# Tuning a minibinder against RecX

The target is the regulatory protein RecX from Gammaproteobacteria.

Target sequence: MAKRETGCQTESEVYATAVGLLARREHSQRELETKLKTRGVMPELIESVLNRLVDERLQSDERFAEAYLRQRSGKGYGPRRIVAELRERGVDDALVSAQFREAVAQGEIDWYERAASVYSKKFGDRPIEDMKERAKRMRFLQYRGFDHDHIAVVLEGE

Starting minibinder: DEIEEILEIVIDILEAILESGGISSEQRRILRRLYYYALFVQAARKLGLDPVEIFLEGLEDDRFDRDDRDDRDDDDDDDEDDR

The predicted pose of the binder on its target:
């Protein structure tokens, strides 16, 4: 009876767990698979539940990619990093590209503005006084995942 | 019972609203979360489980510690020693 606190053993229990995860936020199919594996769910049962969730449209890589892009870009991460993170989470490259194009086309994201905002927040109005400082600021923006074009514009307009 | 019937009605209403298209993107995101919560509560009740207890266990698993560490940790900057 008390064994249900960990390790979901029946399809109904695994389904409830997965829906609970999805209630918190969107998940990619790979992300749900990994979380269910960590909970000790058998591979065959994971596959069955994931197929059901996809068929019922409760799980969607498209919705996950949209939500992930919105959240990560809002935290000041650039496109190179977000693309890599989505790919790592199993989202198809064509789907990732479509989400990025849509976000830019709808005016939800301007990567040049995002890079400038992140730069201003981290470094303020302090001028770059030597090449070592310039390299440090470039590495920071590269680490955040901005493209060279975005970084060049930001450093030029400082 | 009456709770499950009410829950079914709520689920049906939320599903209809989400399919209608007469809401903003932000409204859709909020209502989709409510819809998922209703489905989760329904699934947990069918199993005779406490939805709040299961939800709290998932919170512990669903923290973004792995995803959000980079935001707060400046130790990852370029302080590598030359060796």
């Amino acid at each position: 009876m008390a064994k249900r606190e960990t390790g979901c053993q029946t399809e109904s229990e695994v389904y409830a767990t997965a829906v609970g995860l999805l209630a918190r936020r969107e998940h990619s199919q790979r992300e749900l698979e990994t979380k269910l594996k960590t909970r000790g769910v058998m591979p065959e049962l994971i596959e069955s539940v994931l197929n059901r969730l996809v068929d019922e449209r409760l799980q969607s890589d498209e919705r996950f990619a949209e939500a992930y892009l919105r959240q990560r870009s809002g935290k000041g991460y650039g496109p190179r990093r977000i693309v890599a993170e989505l790919r790592e989470r199993g989202v198809d490259d064509a789907l990732v590209s479509a989400q990025f194009r849509e976000a830019v086309a709808q005016g939800e994201i301007d990567w040049y503005e995002r890079a400038a905002s992140v730069y201003s927040k981290k470094f303020g109005d302090r001028p770059i006084e030597d090449m070592k400082e310039r390299a440090k600021r470039m590495r920071f923006l590269q680490y955040r995942g901005f493209d060279h074009d975005h970084i060049a514009v930001v450093l030029e307009g400082e | 019972d009456e709770i499950e019937e009410i829950l079914e009605i709520v689920i049906d209403i939320l599903e209809a609203i989400l399919e209608s298209g007469g809401i903003s993107s932000e409204q859709r995101r909020i209502l989709r979360r409510l819809y998922y919560y209703a489905l989760f509560v329904q699934a947990a009740r069918k199993l005779g489980l406490d939805p709040v207890e299961i939800f709290l266990e998932g919170l512990e698993d669903d923290r973004f510690d792995r995803d959000d560490r980079d935001d707060r940790d400046d130790d990852d900057d370029d302080d590598e020693d030359d060796r």

All structures and outcomes described here are predicted by computation, and none comes from an experiment.

## The binder's second and third helices

What happens when the binder's second helix takes the change Y36→N?

Result: The candidate scores below the starting design. Y36 lies against the target's L22, A23 and L58, and hydrogen-bonds to the target's R63 and L58 backbone. Asparagine keeps only A23 and a new hydrogen bond to the L22 backbone. The binder shifts, and its R33 loses the target's R25 and E26. The site seems to need tyrosine's reach, with a ring for packing and a hydroxyl for bonding.

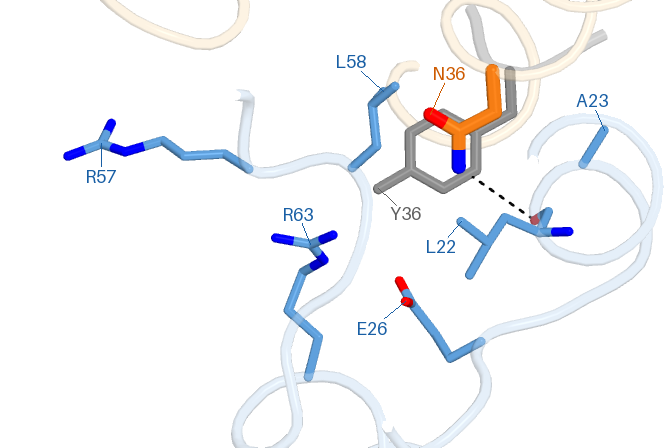
Y36→N, with the old side chain in gray, the new one in orange, and target residues including L22, A23, L58 and R63 in blue. Here and below, any dashes link polar atoms that lie close in one sampled model; some don't hold up in repeat predictions, and the text doesn't count them.

How does I54→R, in the third helix, compare with the starting design?

Result: This change is predicted to improve binding, and the candidate becomes the running best. Isoleucine has no lasting contact with RecX, whereas arginine just reaches the target's T17. The binder's F40 also gains contact with the target's A16. A long, polar side chain may suit this edge of the interface, though such light contacts explain little.

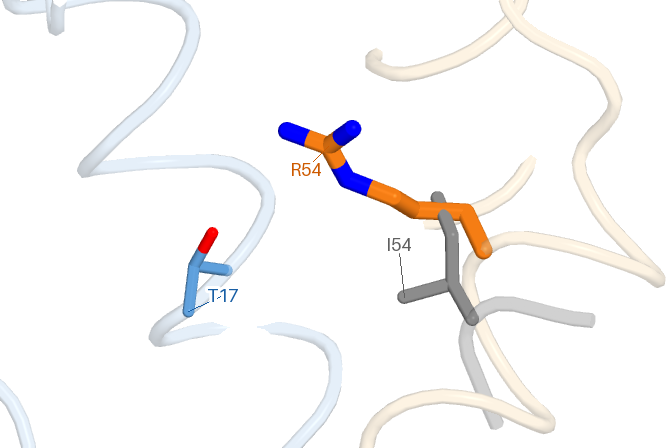
I54→R beside the target's T17.

Back in the second helix, what does R32→L do?

Result: It scores below the running best. R32 rests against the target's R63 despite their shared positive charge. Leucine keeps that contact and removes the charge pairing, so the contacts do not account for the drop. Neighbouring like charges are not always worth removing.

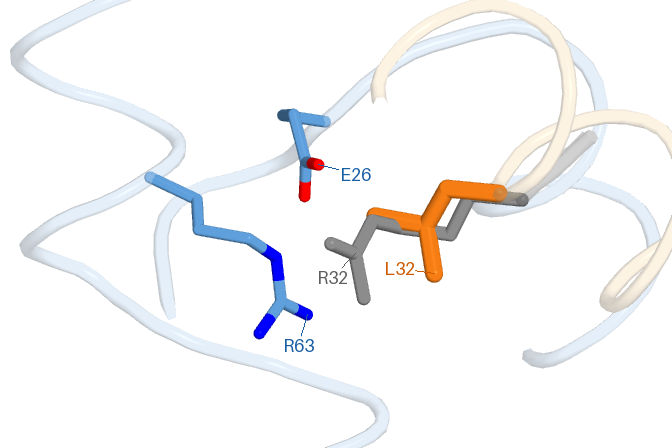
R32→L near the target's E26 and R63.

What is the effect of R54→V in the third helix?

Result: The model expects it to impair binding. The light contact with the target's T17 disappears and the binder moves. Valine and the original isoleucine both fare worse than arginine, suggesting that short, branched hydrocarbons lack the reach or polarity this position favors.

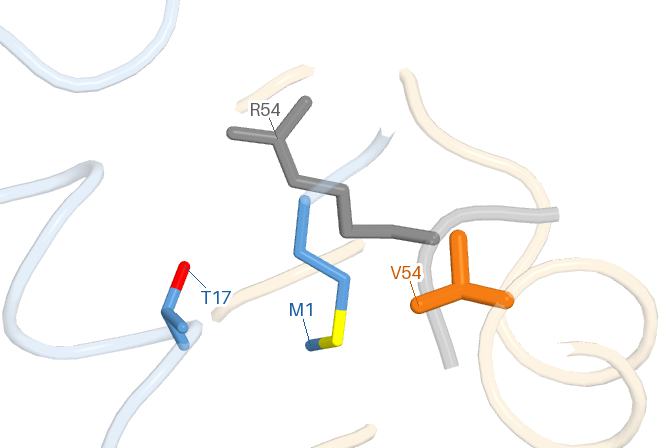
R54→V with the target's M1 and T17.

Does E26→D, early in the binder's second helix, make a difference?

Result: The candidate is about level with the running best, which stays in place. The change shortens the side chain and preserves its charge, and neither acid holds a contact with RecX.

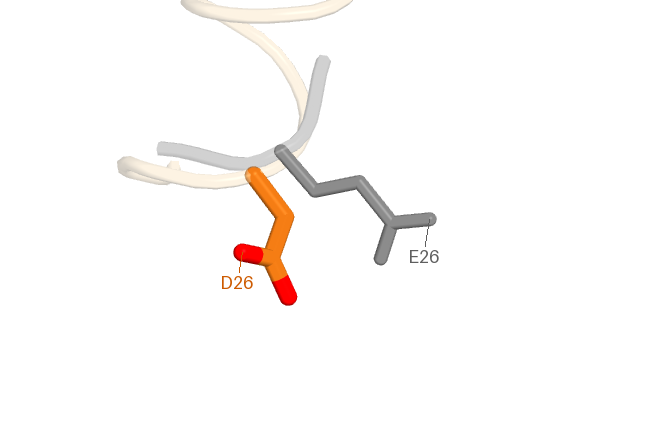
E26→D, with no target residue near enough to draw.

## The acidic tail and the end of the second helix

What follows from D76→N in the binder's long acidic tail?

Result: Predicted binding is essentially unchanged, and the change is not kept. Aspartate only grazes the target's K122, and neutral asparagine has no regular partner. The binder repositions, bringing its F40 against the target's V19 and its D74 into a salt bridge with the target's R144, without net benefit.

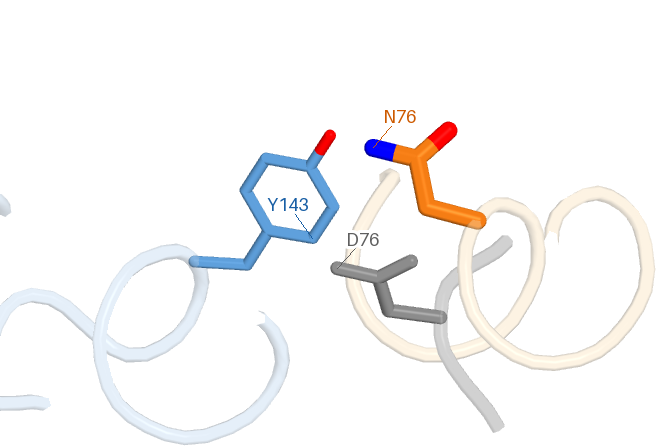
D76→N near the target's Y143, with the old binder overlaid on the new pose.

And R72→P, in the same tail?

Result: It scores much like the running best and is set aside. Proline removes a positive charge and restricts the backbone, but neither residue engages RecX steadily. The binding position shifts, and the binder's F40 again meets the target's V19.

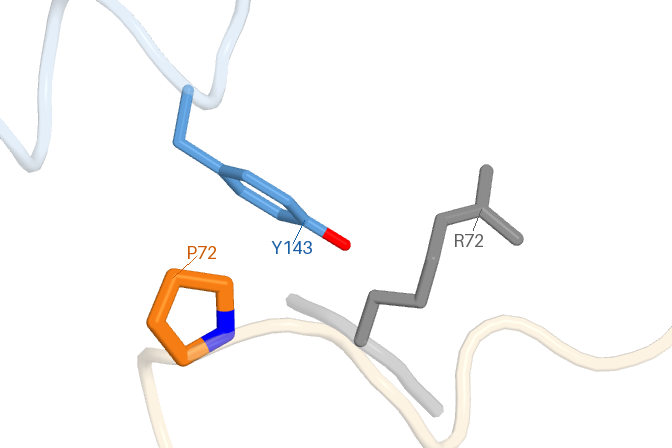
R72→P near the target's Y143, with the old binder overlaid on the new pose.

How does the binder respond to L47→Q/F64→E/D73→R?

Result: The combination is predicted to impair binding. At the end of the second helix, glutamine retains leucine's contacts with the target's S12 and E13. In the tail, glutamate gives up the ring's packing against the target's R25, F64, A67, Y68 and Q71. Arginine at 73 loses aspartate's hydrogen bond to the target's Y143 and only skims that residue. The binder also shifts, and this candidate alone cannot show which change is responsible.

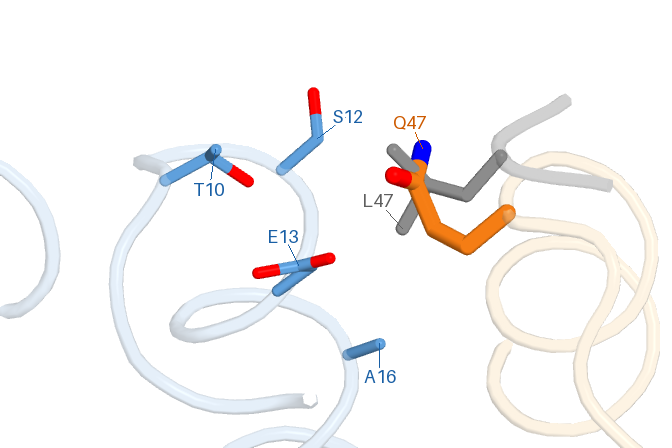
L47→Q with the target's T10, S12, E13 and A16.

What about F64→E by itself?

Result: Alone, it scores about the same as the running best and is not adopted. The same aromatic packing vanishes and the binder moves, so those contacts appear dispensable. The previous drop therefore probably involves L47→Q, D73→R or the changes acting together.

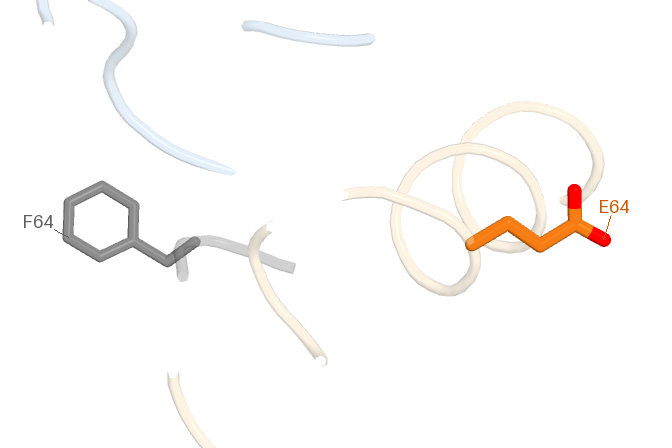
F64→E, with the old binder overlaid on the new pose and no target residue close enough to show.

## Around the target's central helix and its R24

Where does S25→P/L59→N/D67→N leave the design?

Result: It scores above the running best and takes its place, with all three changes carried forward. The binder's position 25, at the start of the second helix, contacts RecX in neither form, though proline often suits a helix's first turn. In the third helix, N59 preserves leucine's packing against the target's R24 and adds a hydrogen bond to it. In the tail, previously unengaged position 67 now brushes the target's R81, E88 and R89, and the binder shifts. The new hydrogen bond is a plausible contributor, but no change is tested separately.

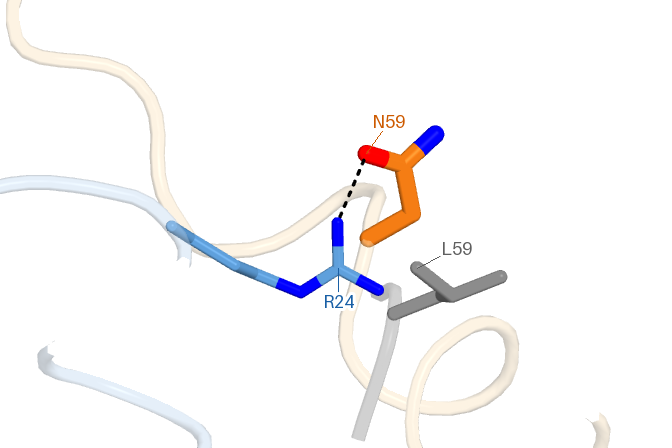
L59→N beside the target's R24.

What comes of R29→Q/F40→W/D71→I?

Result: The candidate falls far below the running best. In the second helix, Q29 loses arginine's salt bridge to the target's E66 and hardly reaches the target's R70. W40 still sits on the target's A16 and G20 but loses V19. In the tail, I71 packs against the target's Y77, R81 and Y143, where aspartate makes only glancing contacts, while the binder's D68 loses its salt bridge to R81. Lost charge pairs or a poorly fitting larger ring could each contribute, and the added hydrophobic contact does not compensate.

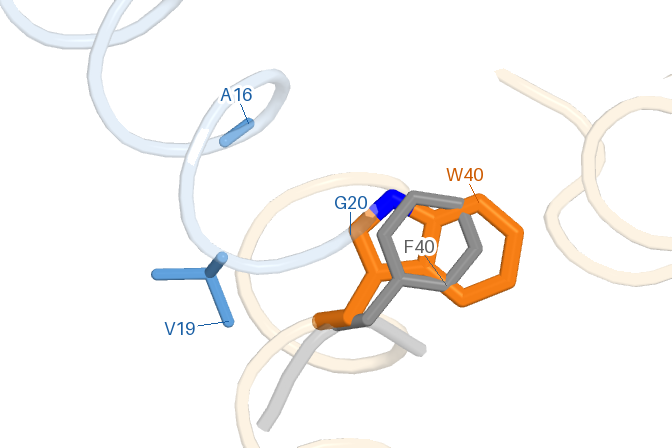
F40→W over the target's A16, V19 and G20.

How does D62→E, just past the third helix, fare?

Result: There is no clear change in predicted binding, so D62 stays. Both acids lie against the target's R24 and form a salt bridge with it. Glutamate drops a backbone hydrogen bond to the target's R25 and, as the binder shifts, N59 loses its packing on R24. Preserving the charge pair may be what matters here.

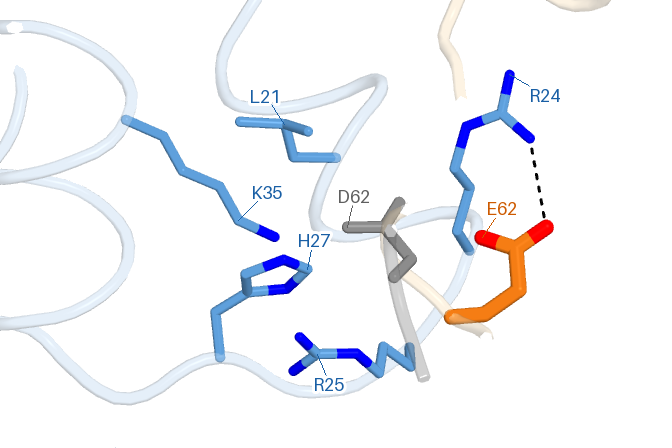
D62→E among the target's L21, R24, R25, H27 and K35.

## The tail and the face of the second helix

Near the tip of the tail, what does D79→S do?

Result: The score is roughly unchanged, and the running best stands. Neither side chain has a consistent target partner, so this charge seems expendable. Elsewhere, the binder's R54 forms a hydrogen bond to the target's T17, with no evident gain.

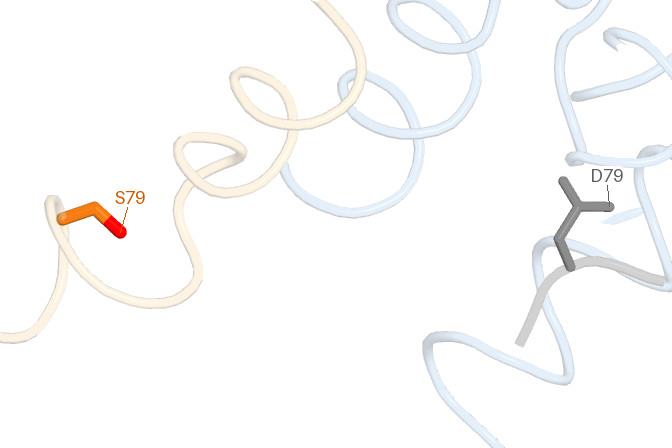
D79→S, with the old binder overlaid on the new pose and no target residue within drawing range.

What is the outcome of R33→G/D70→E/D74→E?

Result: These changes are predicted to impair binding. R33, in the second helix, hydrogen-bonds to the backbone of the target's L22 and R25, lies along R25 and E26, and forms a salt bridge with E26. Glycine leaves only a faint contact with the target's A23, and it also tends to destabilize helices. The two tail changes lose marginal contacts with the target's Y143 and R144, and the binder moves. Removing R33's network is the likeliest cause, though it is not isolated.

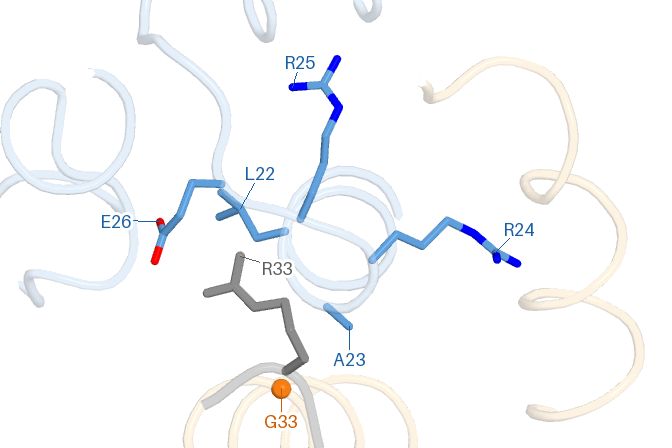
R33→G beside the target's L22, A23, R24, R25 and E26.

Does the tail change D78→G matter?

Result: It scores on a par with the running best and is not retained. Glycine removes a charge and loosens the chain, at a position that has no stable contact with RecX either way.

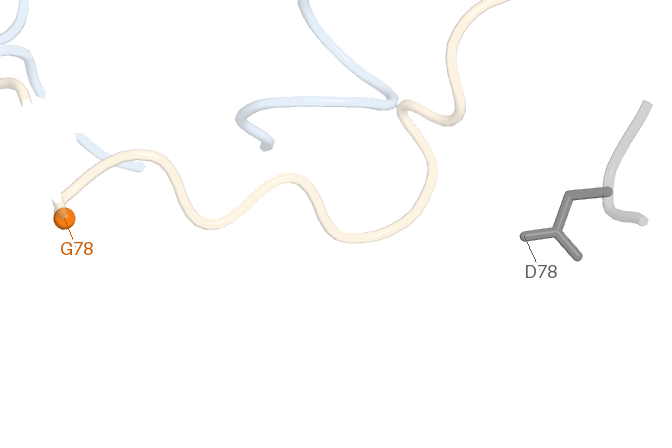
D78→G, with the old binder overlaid on the new pose and no target residue nearby to draw.

How does Y36→H/D71→S/D74→S compare?

Result: Predicted binding is greatly impaired. Histidine only grazes the target's L22, E26, L58 and R63, giving up tyrosine's packing and hydrogen bonds. The serines lose light tail contacts with the target's Y77, Y143 and R144. As the binder shifts, its R32 leaves the target's R63 and its R33 loses the hydrogen bond to the target's L22. New bonds to the target's R57 do not make up for this. The tail changes may contribute, but the pattern agrees with Y36→N: shorter side chains seem unable to span this site.

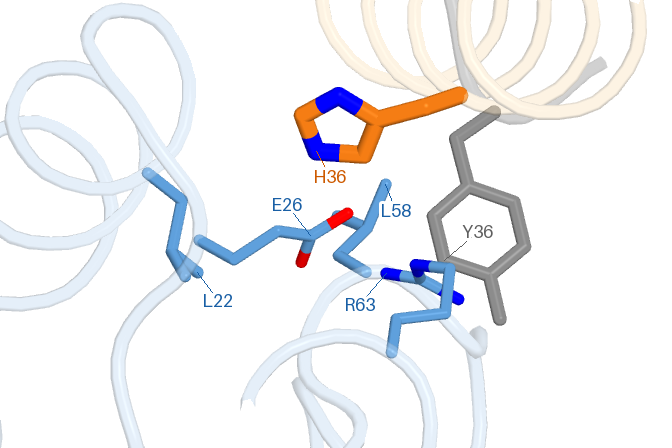
Y36→H with the target's L22, E26, L58 and R63, the old binder overlaid on the new pose.

What happens with R33→E/F40→Y/D79→G?

Result: This candidate scores far below the running best. Glutamate at 33 loses arginine's hydrogen bonds and salt bridge, placing a negative charge where a positive one pairs with the target's E26. Y40 keeps phenylalanine's contacts with the target's A16, V19 and G20, and position 79 remains unengaged. The binder also repositions. The charge reversal is the leading suspect, although tyrosine's hydroxyl could be unwelcome on that nonpolar patch.

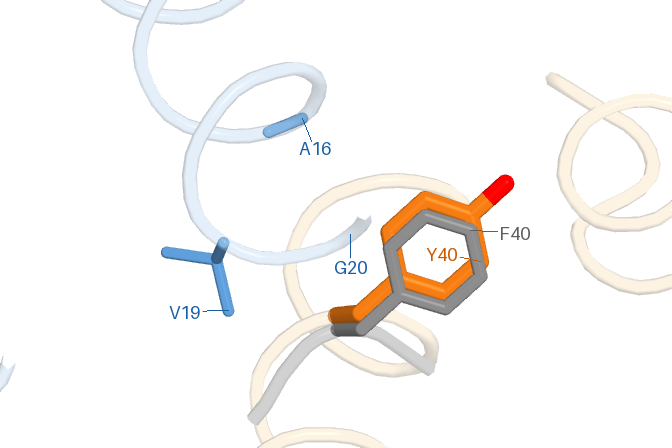
F40→Y over the target's A16, V19 and G20.

## The inner face of the third helix

What does G58→I do in the binder's third helix?

Result: It scores above the running best and replaces it. Glycine scarcely reaches the target's R24, whereas isoleucine nestles against the target's T17 and L21, and its backbone hydrogen-bonds to the target's R39. The binder settles differently: R54 bonds to the target's T17, N59 to the target's G20 backbone, and D62 forms a salt bridge with the target's R25. The hydrophobic side chain probably fills space that glycine leaves empty, and it may also steady the helix.

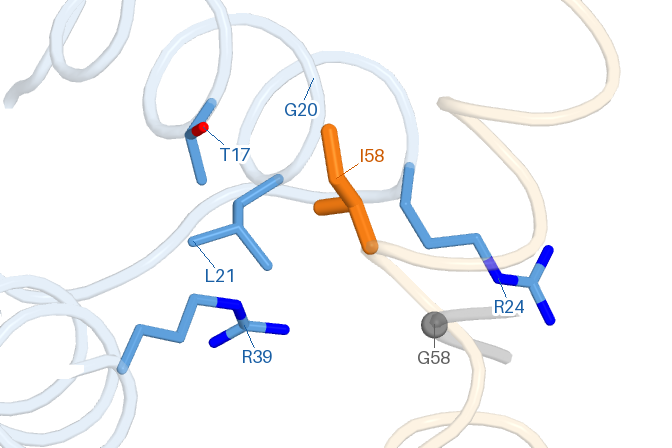
G58→I among the target's T17, G20, L21, R24 and R39.

## What RecX wants from a binder

The overall best carries S25→P/I54→R/G58→I/L59→N/D67→N. It scores far above the starting design, and its interface is predicted with confidence.

Final sequence: DEIEEILEIVIDILEAILESGGISPEQRRILRRLYYYALFVQAARKLGLDPVERFLEINEDDRFDRNDRDDRDDDDDDDEDDR

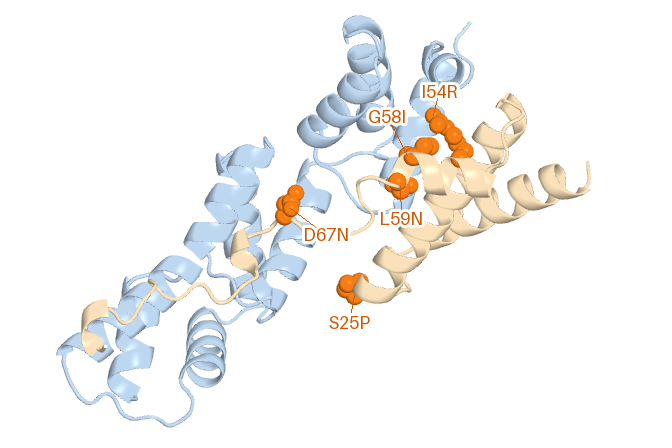
The final complex, with the target in pale blue, the binder in pale orange, and side chains that differ from the start as orange spheres.

The predictions favor a second helix that combines nonpolar packing with complementary charge. Binder position 36 suits tyrosine, which reaches the target's L22, A23, L58 and R63. Binder F40 covers the target's A16, V19 and G20, flanked by binder L39, A43 and L47. Arginines at 29 and 33 pair with the target's E66 and E26, and arginine beats leucine at 32. The evidence for keeping R29, R33, F40 and L47 comes only from combined changes.

On the third helix, the predictions favor arginine at 54 for the target's T17 and hydrophobic isoleucine at 58 for the target's T17 and L21. Asparagine at 59, adopted as part of a group, offers hydrogen bonding around the target's G20 and R24. Either acid serves at 62, next to the target's basic residues.

The acidic tail reaches the target's R72, K75, Y77 and Y143, but its partners vary between models and the single changes tried there make little difference. The predictions argue against shortening Y36, putting short hydrophobic residues at 54 or leaving glycine at 58 and, less directly, against removing or reversing the charges that meet the target's E26 and E66.